The target here, a heavy-metal-associated domain protein from Flavobacteriaceae, offers a binder a mixed surface. Part of one helix presents Val16, Ile20 and Ala24, which are greasy, but Lys17, Thr21 and Glu25 sit among them. Next to the helix runs a strand, Ile32 to Asn35, where greasy and polar residues alternate and the backbone is open to hydrogen bonding. A good binder has to bury the greasy part, answer charges of both signs, and pair with the strand, all at once.

The target sequence: MRTSIIIQNLKCGGCVKTIITKLAELPTISEIEINTKTSTVSFTTTNTDDALEVKAKLKALGYPSIEDANSILTKAKSFVSCASGRMK

The binder is a nanobody, a single antibody domain that makes most of its contacts through three loops, CDR1 to CDR3. Its residues are counted straight along the chain, not by an antibody scheme.

The starting nanobody: QVQLVESGGGLVQPGGSLRLSCAASGFTDPLFSMGWYRQAPGKQRELVARFDSDGETLYADSVKGRFTISGDNAKNTVYLQMNSLKPEDTAVYYCNAAFVREGPTIRVERYWGQGTQVTVSS

Here is the predicted structure of the unmutated complex.
């Protein structure tokens, strides 16, 4: 099953490394793609529960989907992650 | 084709040690990370330790202080030193490698080894 999520707050290349690192913790997802021009994270899963887990991980990192609220807290998380991504 | 070759598993008594190795070959894209996952009977596969290309490491809480991941970039090999082993560490341990291809989109390819059994029992 192929899933694409358009996320908010994707601003720099360090953000990409952070996203990849956290999504790779899930052994059940594969074929991860990130399009920085469209702010789209795409991946293949075996079920919908894993797709929901990916969405939750992105939100926790400060990259909520365009369907979700974008709080000051989530914007701050994404800014910190982006600024320090190459160190993480 | 990318291949991951695992070694070092076996049977050990509680408190013992093992060292796992995983060598990656056949890749053309830059290595992003290598690490170890494990799966015990009746449980889901879980991350144990990961080492990325910047030298950062991540450990599951259950293994911190007991397991050490290290890498040899010249040989594209990752090692997992497992000390103070406990029966709950019994599982099949899988090597994982992730590679990143840059382009108009950034693509991540993940590969798995066949697994090596670690059994901790008296």
């Amino acid at each position: 099953m192929r899933t694409s999520i358009i996320i908010q707050n994707l601003k720099c290349g360090g953000c990409v490394k952070t996203i990849i690192t956290k999504l790779a913790e899930l052994p059940t997802i594969s074929e991860i793609e990130i399009n920085t021009k469209t702010s789209t994270v795409s991946f293949t899963t075996t079920n919908t529960d894993d797709a929901l887990e990916v969405k939750a991980k992105l939100k926790a990192l400060g990259y909520p989907s365009i369907e979700d609220a974008n709080s000051i807290l989530t914007k701050a998380k994404s800014f910190v992650s982006c600024a320090s991504g190459r160190m993480k | 084709q990318v291949q991951l070759v695992e070694s070092g598993g076996g049977l050990v008594q509680p408190g013992g040690s093992l060292r796992l190795s995983c060598a990656a070959s056949g890749f053309t894209d830059p290595l992003f990370s290598m690490g170890w996952y494990r799966q015990a009977p009746g449980k889901q596969r879980e991350l144990v330790a990961r080492f990325d290309s910047d030298g950062e490491t991540l450990y599951a809480d259950s293994v911190k202080g007991r397991f050490t991941i290290s890498g040899d970039n010249a040989k594209n090999t990752v090692y997992l030193q497992m000390n103070s082993l406990k029966p709950e560490d019994t599982a099949v341990y899988y090597c994982n490698a992730a590679f990143v291809r840059e382009g108009p989109t950034i693509r991540v390819e993940r590969y798995w080894g066949q697994g090596t059994q670690v059994t901790v029992s008296s």

In the starting model, binder residues Ile106 and Val108 in CDR3 pair with the target strand through their backbones, while Phe32 in CDR1 covers Lys17, Ile20 and Thr21. Every structure and every outcome below comes from computation, and no experiment has checked any of them.

## Leu58Ile

Is Leu58Ile, a substitution at the edge of CDR2, good or bad for binding? Neither, by the model's estimate: predicted binding stays about the same, and the starting design remains the working design.

Leu58 of the binder rests against Glu25 on the target helix. Isoleucine is just as greasy but branches closer to the backbone, and in the model it makes only slight contact, with Thr21 instead. One weak greasy contact at the rim has probably been exchanged for another.

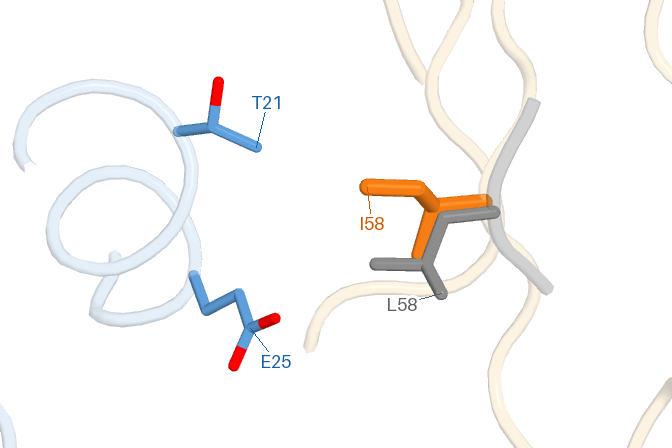
Close-up of Leu58Ile near target residues Thr21 and Glu25, with the old side chain in gray, the new one in orange and the target in blue. Here and below, any dashes link polar atoms that lie close in one sampled model; a bond that most other predictions lack is treated as absent in the text.

## Arg107Lys

If the binder carried Arg107Lys, would its binding to the target get stronger? No, it is predicted to stay about the same, so the working design does not change.

Arg107 sits in CDR3, beside the target strand, where it lies against Glu33 and forms a salt bridge with it, a contact between opposite charges. Lys107 still lies against Glu33, but the modelled salt bridge is gone. Because lysine keeps the positive charge, some of the attraction to Glu33 probably survives.

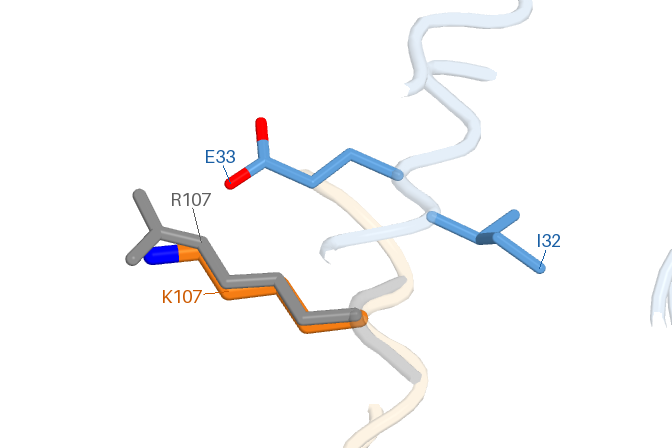
Close-up of Arg107Lys beside target residues Ile32 and Glu33.

## Leu58Met

Does Leu58Met, back at the CDR2 edge, hurt or help the binder's hold on the target? Neither, according to the prediction, and the working design stays as it is.

Leu58 packs against the target's Glu25, and Met58 only grazes the same residue. Methionine is long, flexible and greasy, so it offers Glu25 no charge or hydrogen bond to make up for the looser packing. That the prediction hardly moves suggests that the original contact was worth little.

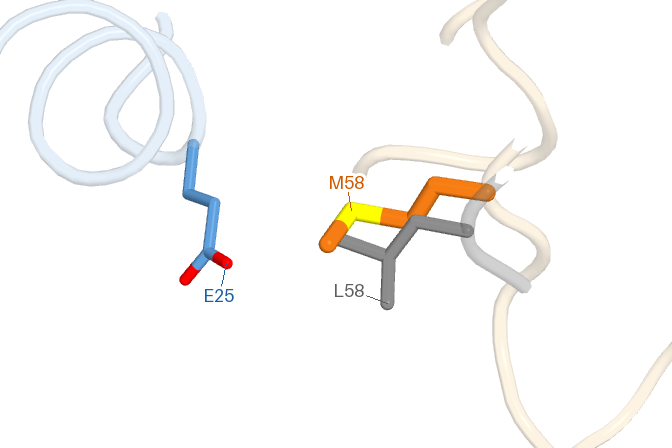
Close-up of Leu58Met near target residue Glu25.

## Arg110Lys

Is Arg110Lys good or bad for binding? Good: the variant is predicted to bind better, and Lys110 is carried forward in the working design.

Position 110 is near the end of CDR3, where the arginine side chain hydrogen-bonds to the backbone of the target's Ala24, Leu26 and Ile29 and packs on Ala24. Lys110 keeps all of these contacts, so they don't explain the gain. The differences lie elsewhere. Binder residues Tyr37 and Leu47 now pack on Glu25, and Tyr37 hydrogen-bonds to its backbone, while Asp52 loses its salt bridge with Lys17 and Thr105 its packing on Asn35. The smaller lysine may let the neighboring framework residues settle closer to the helix, but that is only an inference.

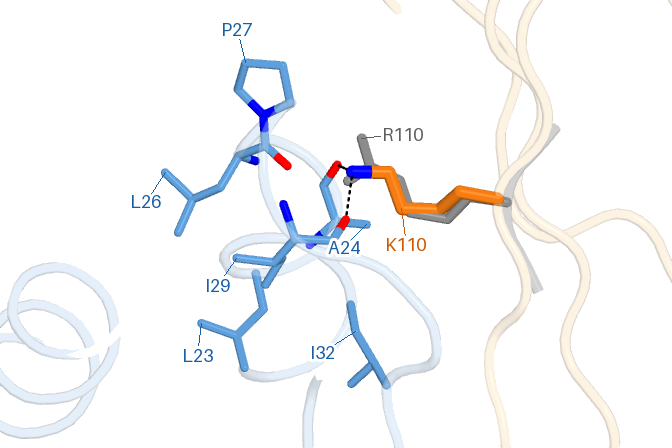
Close-up of Arg110Lys among target residues Leu23, Ala24, Leu26, Pro27, Ile29 and Ile32.

## Asp52Ile with Glu109Arg

If the binder carried both Asp52Ile, in CDR2, and Glu109Arg, in CDR3, would its binding get stronger? Yes, the pair is predicted to improve it, and both substitutions join the working design.

Before the change, Asp52 only brushes the target's Lys17, and Glu109 sits by Glu31, a residue of the same negative charge. Afterwards, Ile52 lightly touches Thr21, while Arg109 packs on Glu31 and forms a salt bridge with Glu33. Arg50 of the binder also gains a hydrogen bond to the backbone of Thr21. Replacing a negative charge with a positive one beside two glutamates is a likely source of the gain, though this variant alone can't separate it from the effect of Ile52.

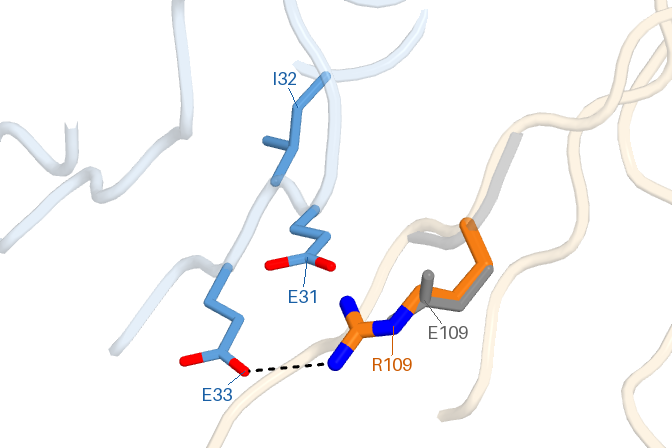
Close-up of Glu109Arg near target residues Glu31, Ile32 and Glu33.

## Arg50His with Ile106Phe

Do Arg50His, in CDR2, and Ile106Phe, in CDR3, together hurt or help? Neither: predicted binding is about the same, and the working design keeps Arg50 and Ile106.

Arg50 hydrogen-bonds to the backbone of Thr21 and both packs on and forms a salt bridge with Glu25. His50 barely reaches either residue. Phe106, by contrast, keeps Ile106's packing on Val16 and its backbone pairing with Ile34, and spreads onto Ile20 and Thr36. The losses at 50 may offset the gains at 106, but with both changed at once the model can't say so for sure.

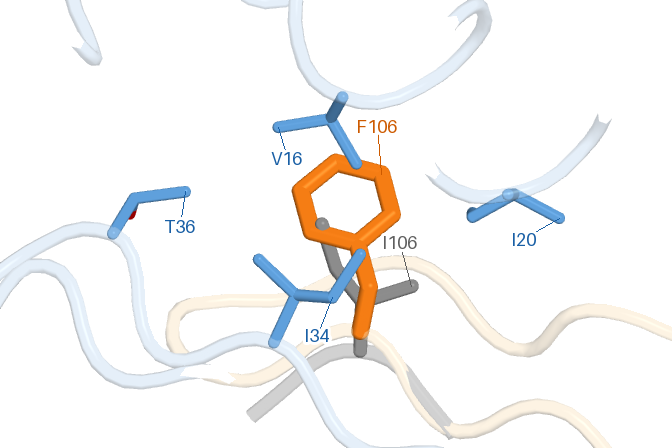
Close-up of Ile106Phe near target residues Val16, Ile20, Ile34 and Thr36.

## Phe32Leu with Val108Arg

Are Phe32Leu, in CDR1, and Val108Arg, in CDR3, good or bad for binding? Bad, and by a wide margin: predicted binding falls sharply, and neither is kept.

In the working design, Phe32 covers Lys17, Ile20 and Thr21, while Val108 packs on Ile20 and Ile32 and pairs with the backbone of Ile32. With both substitutions, the model no longer places the binder reliably on this site, so there are no new contacts to interpret. A charged arginine is a poor match for two isoleucines, which probably accounts for part of the damage. The share due to the loss of Phe32's aromatic ring is unknown.

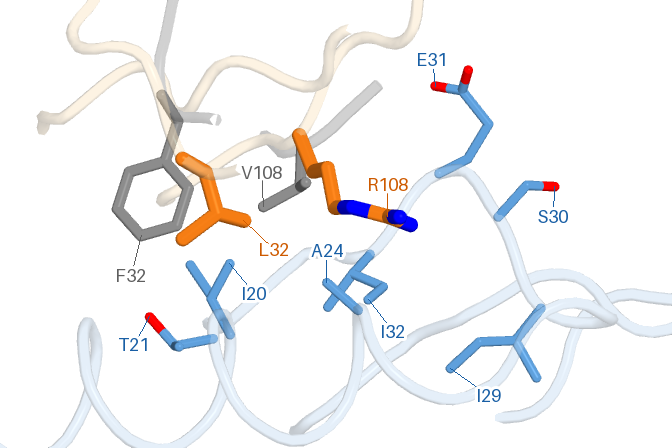
Close-up of Phe32Leu and Val108Arg near target residues Ile20, Thr21, Ala24, Ile29, Ser30, Glu31 and Ile32.

## Pro104Glu

If the binder carried Pro104Glu, in CDR3, would it bind more strongly? No, the prediction is for about the same binding, and Pro104 stays in the working design.

Pro104 has only a slight contact with the target's Asn35. Glu104 reaches Lys37 instead, packing on it and forming a salt bridge, as opposite charges should. Yet this new contact brings no predicted gain. Salt bridges at an exposed edge often add little, since both charges must give up water to form them, and that may be the case here.

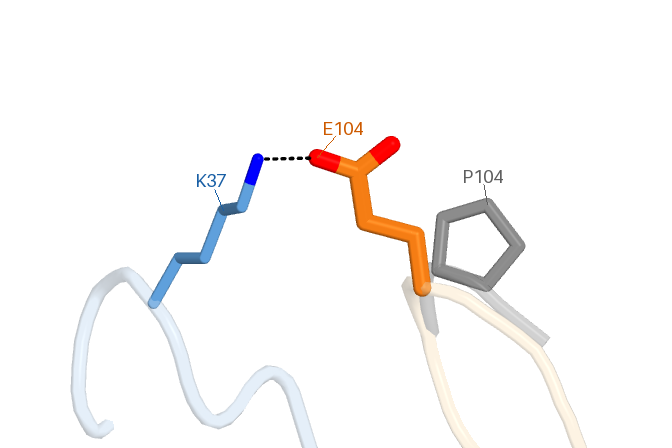
Close-up of Pro104Glu near target residue Lys37.

## Arg109Phe

Does Arg109Phe hurt or help the binder? Neither, as far as the model can tell, and the working design keeps Arg109.

Arg109 packs on Glu31 and has a salt bridge with Glu33, while Phe109 makes no lasting contact with the target at all. Losing both contacts without a predicted penalty suggests that neither counts for much. It also casts the earlier gain from Asp52Ile with Glu109Arg in a new light: removing the negative Glu109 may have mattered more than adding the arginine, or Ile52 may have contributed.

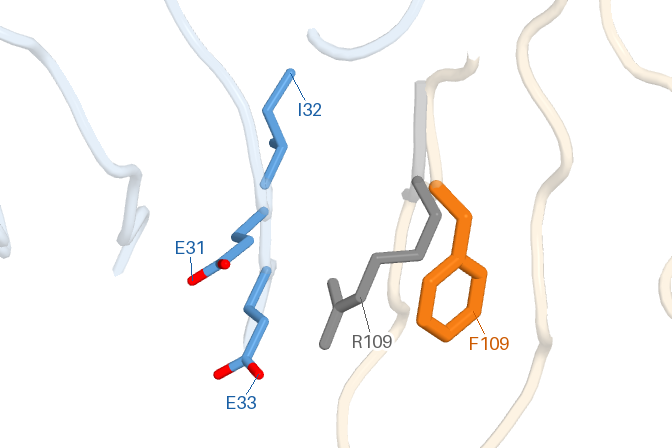
Close-up of Arg109Phe near target residues Glu31, Ile32 and Glu33.

## Thr105Arg

Is Thr105Arg, in CDR3, good or bad for binding? Neither: it is predicted to leave binding about where it was, and Thr105 remains.

Thr105 packs on the target's Glu33. Arg105 does too, and extends to Asn35, but Arg109 then loses its salt bridge with Glu33. The two arginines may be competing for the same negative charge, so that one gains what the other gives up.

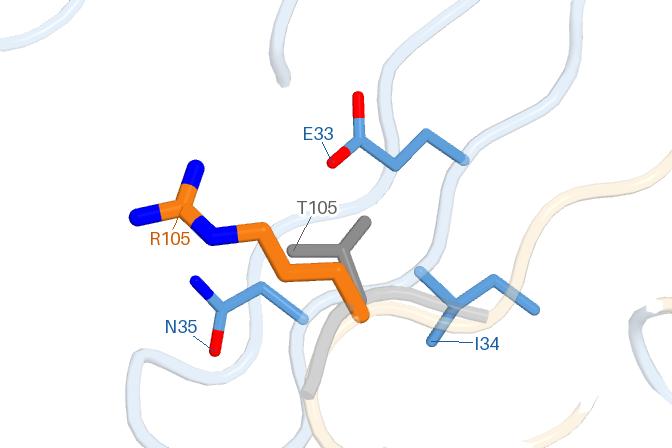
Close-up of Thr105Arg near target residues Glu33, Ile34 and Asn35.

## Ile52Pro with Val108Phe

If the binder carried Ile52Pro, in CDR2, and Val108Phe, in CDR3, would its binding get stronger? No, it is expected to weaken greatly, and both are dropped.

Ile52 only grazes Thr21, and Pro52 touches nothing steadily. Phe108 keeps Val108's packing on Ile20 and Ile32 and its backbone pairing with Ile32, and adds Ala24. The visible loss is at Tyr37, which gives up its contacts with Glu25 and Pro27. Phenylalanine is much bulkier than valine and may push its surroundings out of place, although the proline could share the blame.

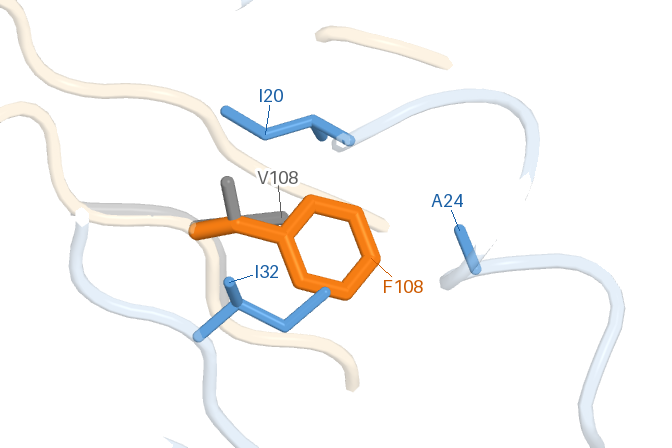
Close-up of Val108Phe near target residues Ile20, Ala24 and Ile32.

## Thr105Asn with Lys110Arg

Do Thr105Asn and Lys110Arg, both in CDR3, hurt or help? They hurt: predicted binding is worse, and the working design keeps Thr105 and Lys110.

Asn105 trades threonine's packing on Glu33 for a hydrogen bond to it. Arg110 makes the same contacts with Ala24, Leu26 and Ile29 as Lys110 does. Around them, Glu56 of the binder gains a salt bridge with Lys17, but Tyr37 and Arg50 lose their contacts with Glu25. Since Arg110Lys helped when made alone, returning to arginine is a plausible cause, though Asn105 can't be cleared.

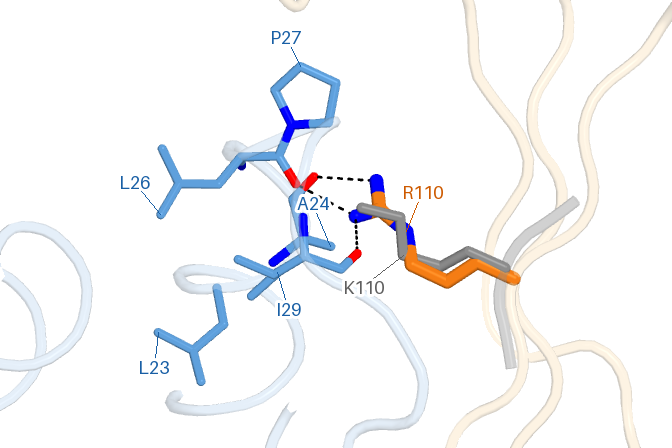
Close-up of Lys110Arg among target residues Leu23, Ala24, Leu26, Pro27 and Ile29.

## Ser53Thr with Asp54Asn

Are Ser53Thr and Asp54Asn, neighbors in CDR2, good or bad for binding? Neither, in the model's view, and the working design is unchanged.

Residue 53 has no steady contact with the target as serine or as threonine. Asp54 forms a salt bridge with Lys17 and packs on Lys88, whereas Asn54, which has no charge, only brushes Lys17. The salt bridge therefore seems to add little, perhaps because asparagine is still polar enough to suit this watery edge.

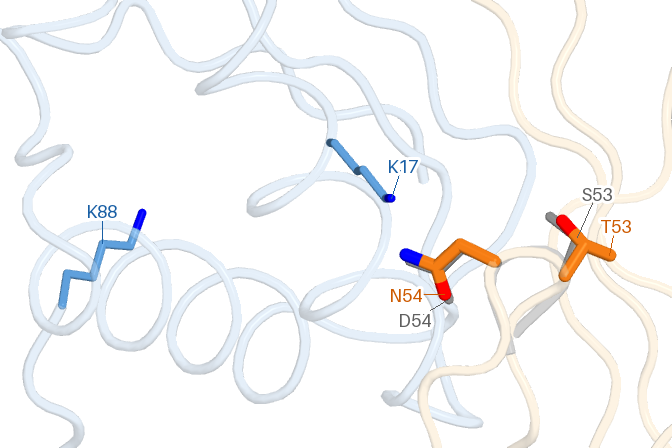
Close-up of Ser53Thr and Asp54Asn near target residues Lys17 and Lys88.

## Pro104Ile

If the binder carried Pro104Ile, would its binding improve? No, it is predicted to stay about the same, and Pro104 is retained.

Where Pro104 lightly touches Asn35, Ile104 pairs through its backbone with the backbone of the target's Thr36, lengthening the contact along the strand. Proline lacks the backbone hydrogen that such pairing often uses, so the new bond is reasonable, but the contacts don't show why it brings no benefit.

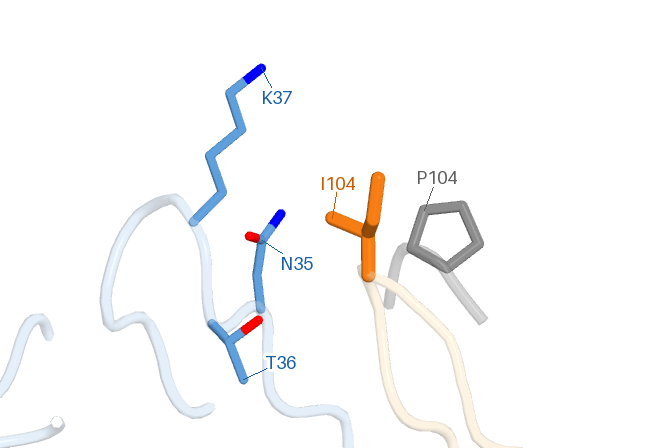
Close-up of Pro104Ile near target residues Asn35, Thr36 and Lys37.

## Leu58Phe

Does Leu58Phe hurt or help the binder's binding? It helps: the variant is predicted to bind better, and Phe58 enters the working design.

In the working design, Leu58 barely touches Glu25. Phe58 packs on Thr21 instead, while Arg50 loses its salt bridge with Glu25. The larger aromatic side chain probably covers more of the helix than leucine can, and in the prediction this outweighs the lost charge contact.

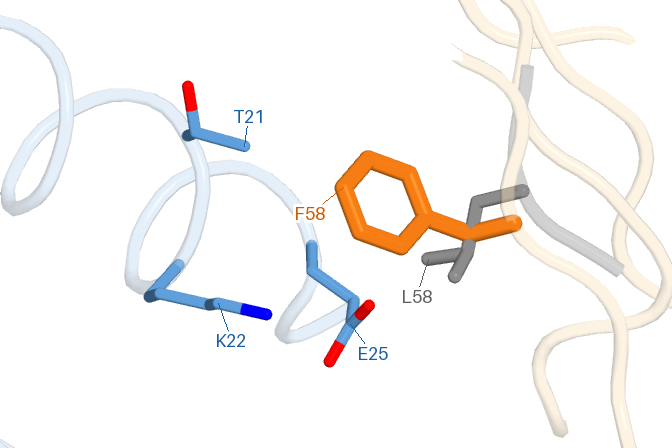
Close-up of Leu58Phe near target residues Thr21, Lys22 and Glu25.

## Asp54Leu with Val100Gln

Are Asp54Leu, in CDR2, and Val100Gln, in CDR3, good or bad for binding? Bad: the model predicts far weaker binding, and both are rejected.

Leu54 loses the salt bridge with Lys17, and Gln100 barely touches Ile20, where Val100 had packed. Phe32 and Phe58 also lose packing on the helix, and Val108 on Ile32. Asp54Asn gave up the same salt bridge at no predicted cost, so that loss alone is unlikely to explain the drop. Placing a polar glutamine against Ile20 is a likelier cause, but Leu54 was not tested alone.

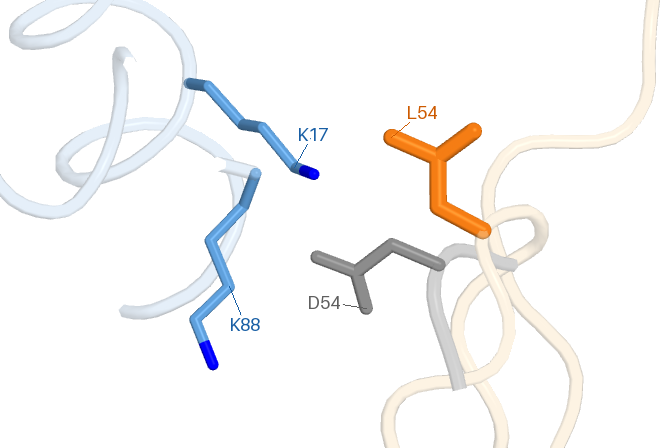
Close-up of Asp54Leu near target residues Lys17 and Lys88.

## The best design

The best design carries Asp52Ile, Leu58Phe, Glu109Arg and Arg110Lys, and it is predicted to bind far better than the starting nanobody.

The final sequence: QVQLVESGGGLVQPGGSLRLSCAASGFTDPLFSMGWYRQAPGKQRELVARFISDGETFYADSVKGRFTISGDNAKNTVYLQMNSLKPEDTAVYYCNAAFVREGPTIRVRKYWGQGTQVTVSS

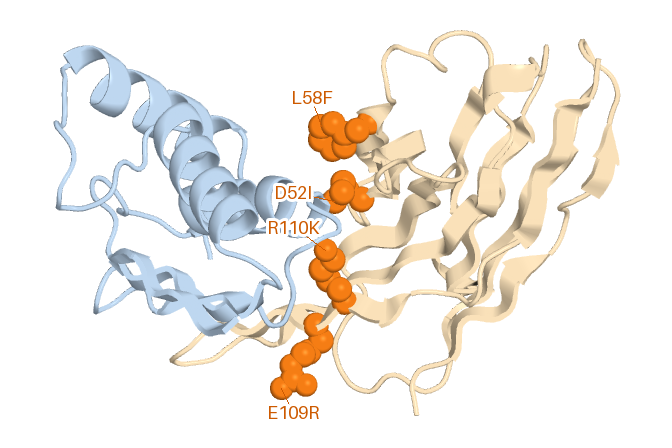
The whole final complex, with the target in pale blue, the binder in pale orange, and the side chains that differ from the start as orange spheres.

## What this target wants from a binder

The predictions favor a greasy center. Val108 and Val100 meet Ile20, and Val108 also meets Ile32. Every variant that changed either valine fared far worse, though always with a second substitution alongside. The safest reading is to keep small, greasy side chains at both positions and to avoid charge, polarity or extra bulk there. Phe32 belongs to the same cluster and is best left aromatic, though its own share was never isolated. Position 106 also faces greasy residues, and phenylalanine was tolerated there alongside a change at 50.

Position 110 favors a positive side chain that reaches the backbone of Ala24, Leu26 and Ile29, with lysine predicted to be better than arginine. Position 58 favors phenylalanine against Thr21, since isoleucine and methionine did no better than leucine.

The charged rim is more forgiving. Near Glu31 and Glu33, a negative side chain at 109 is best avoided, but arginine and phenylalanine are predicted to do equally well. Arginine or lysine serves at 107. At 54, losing the salt bridge with Lys17 cost nothing when asparagine took over, and at 104 new contacts along the strand brought no gain. On this target, an added salt bridge or hydrogen bond at the edge is weak evidence of a better binder, and protecting the greasy center looks like the better investment.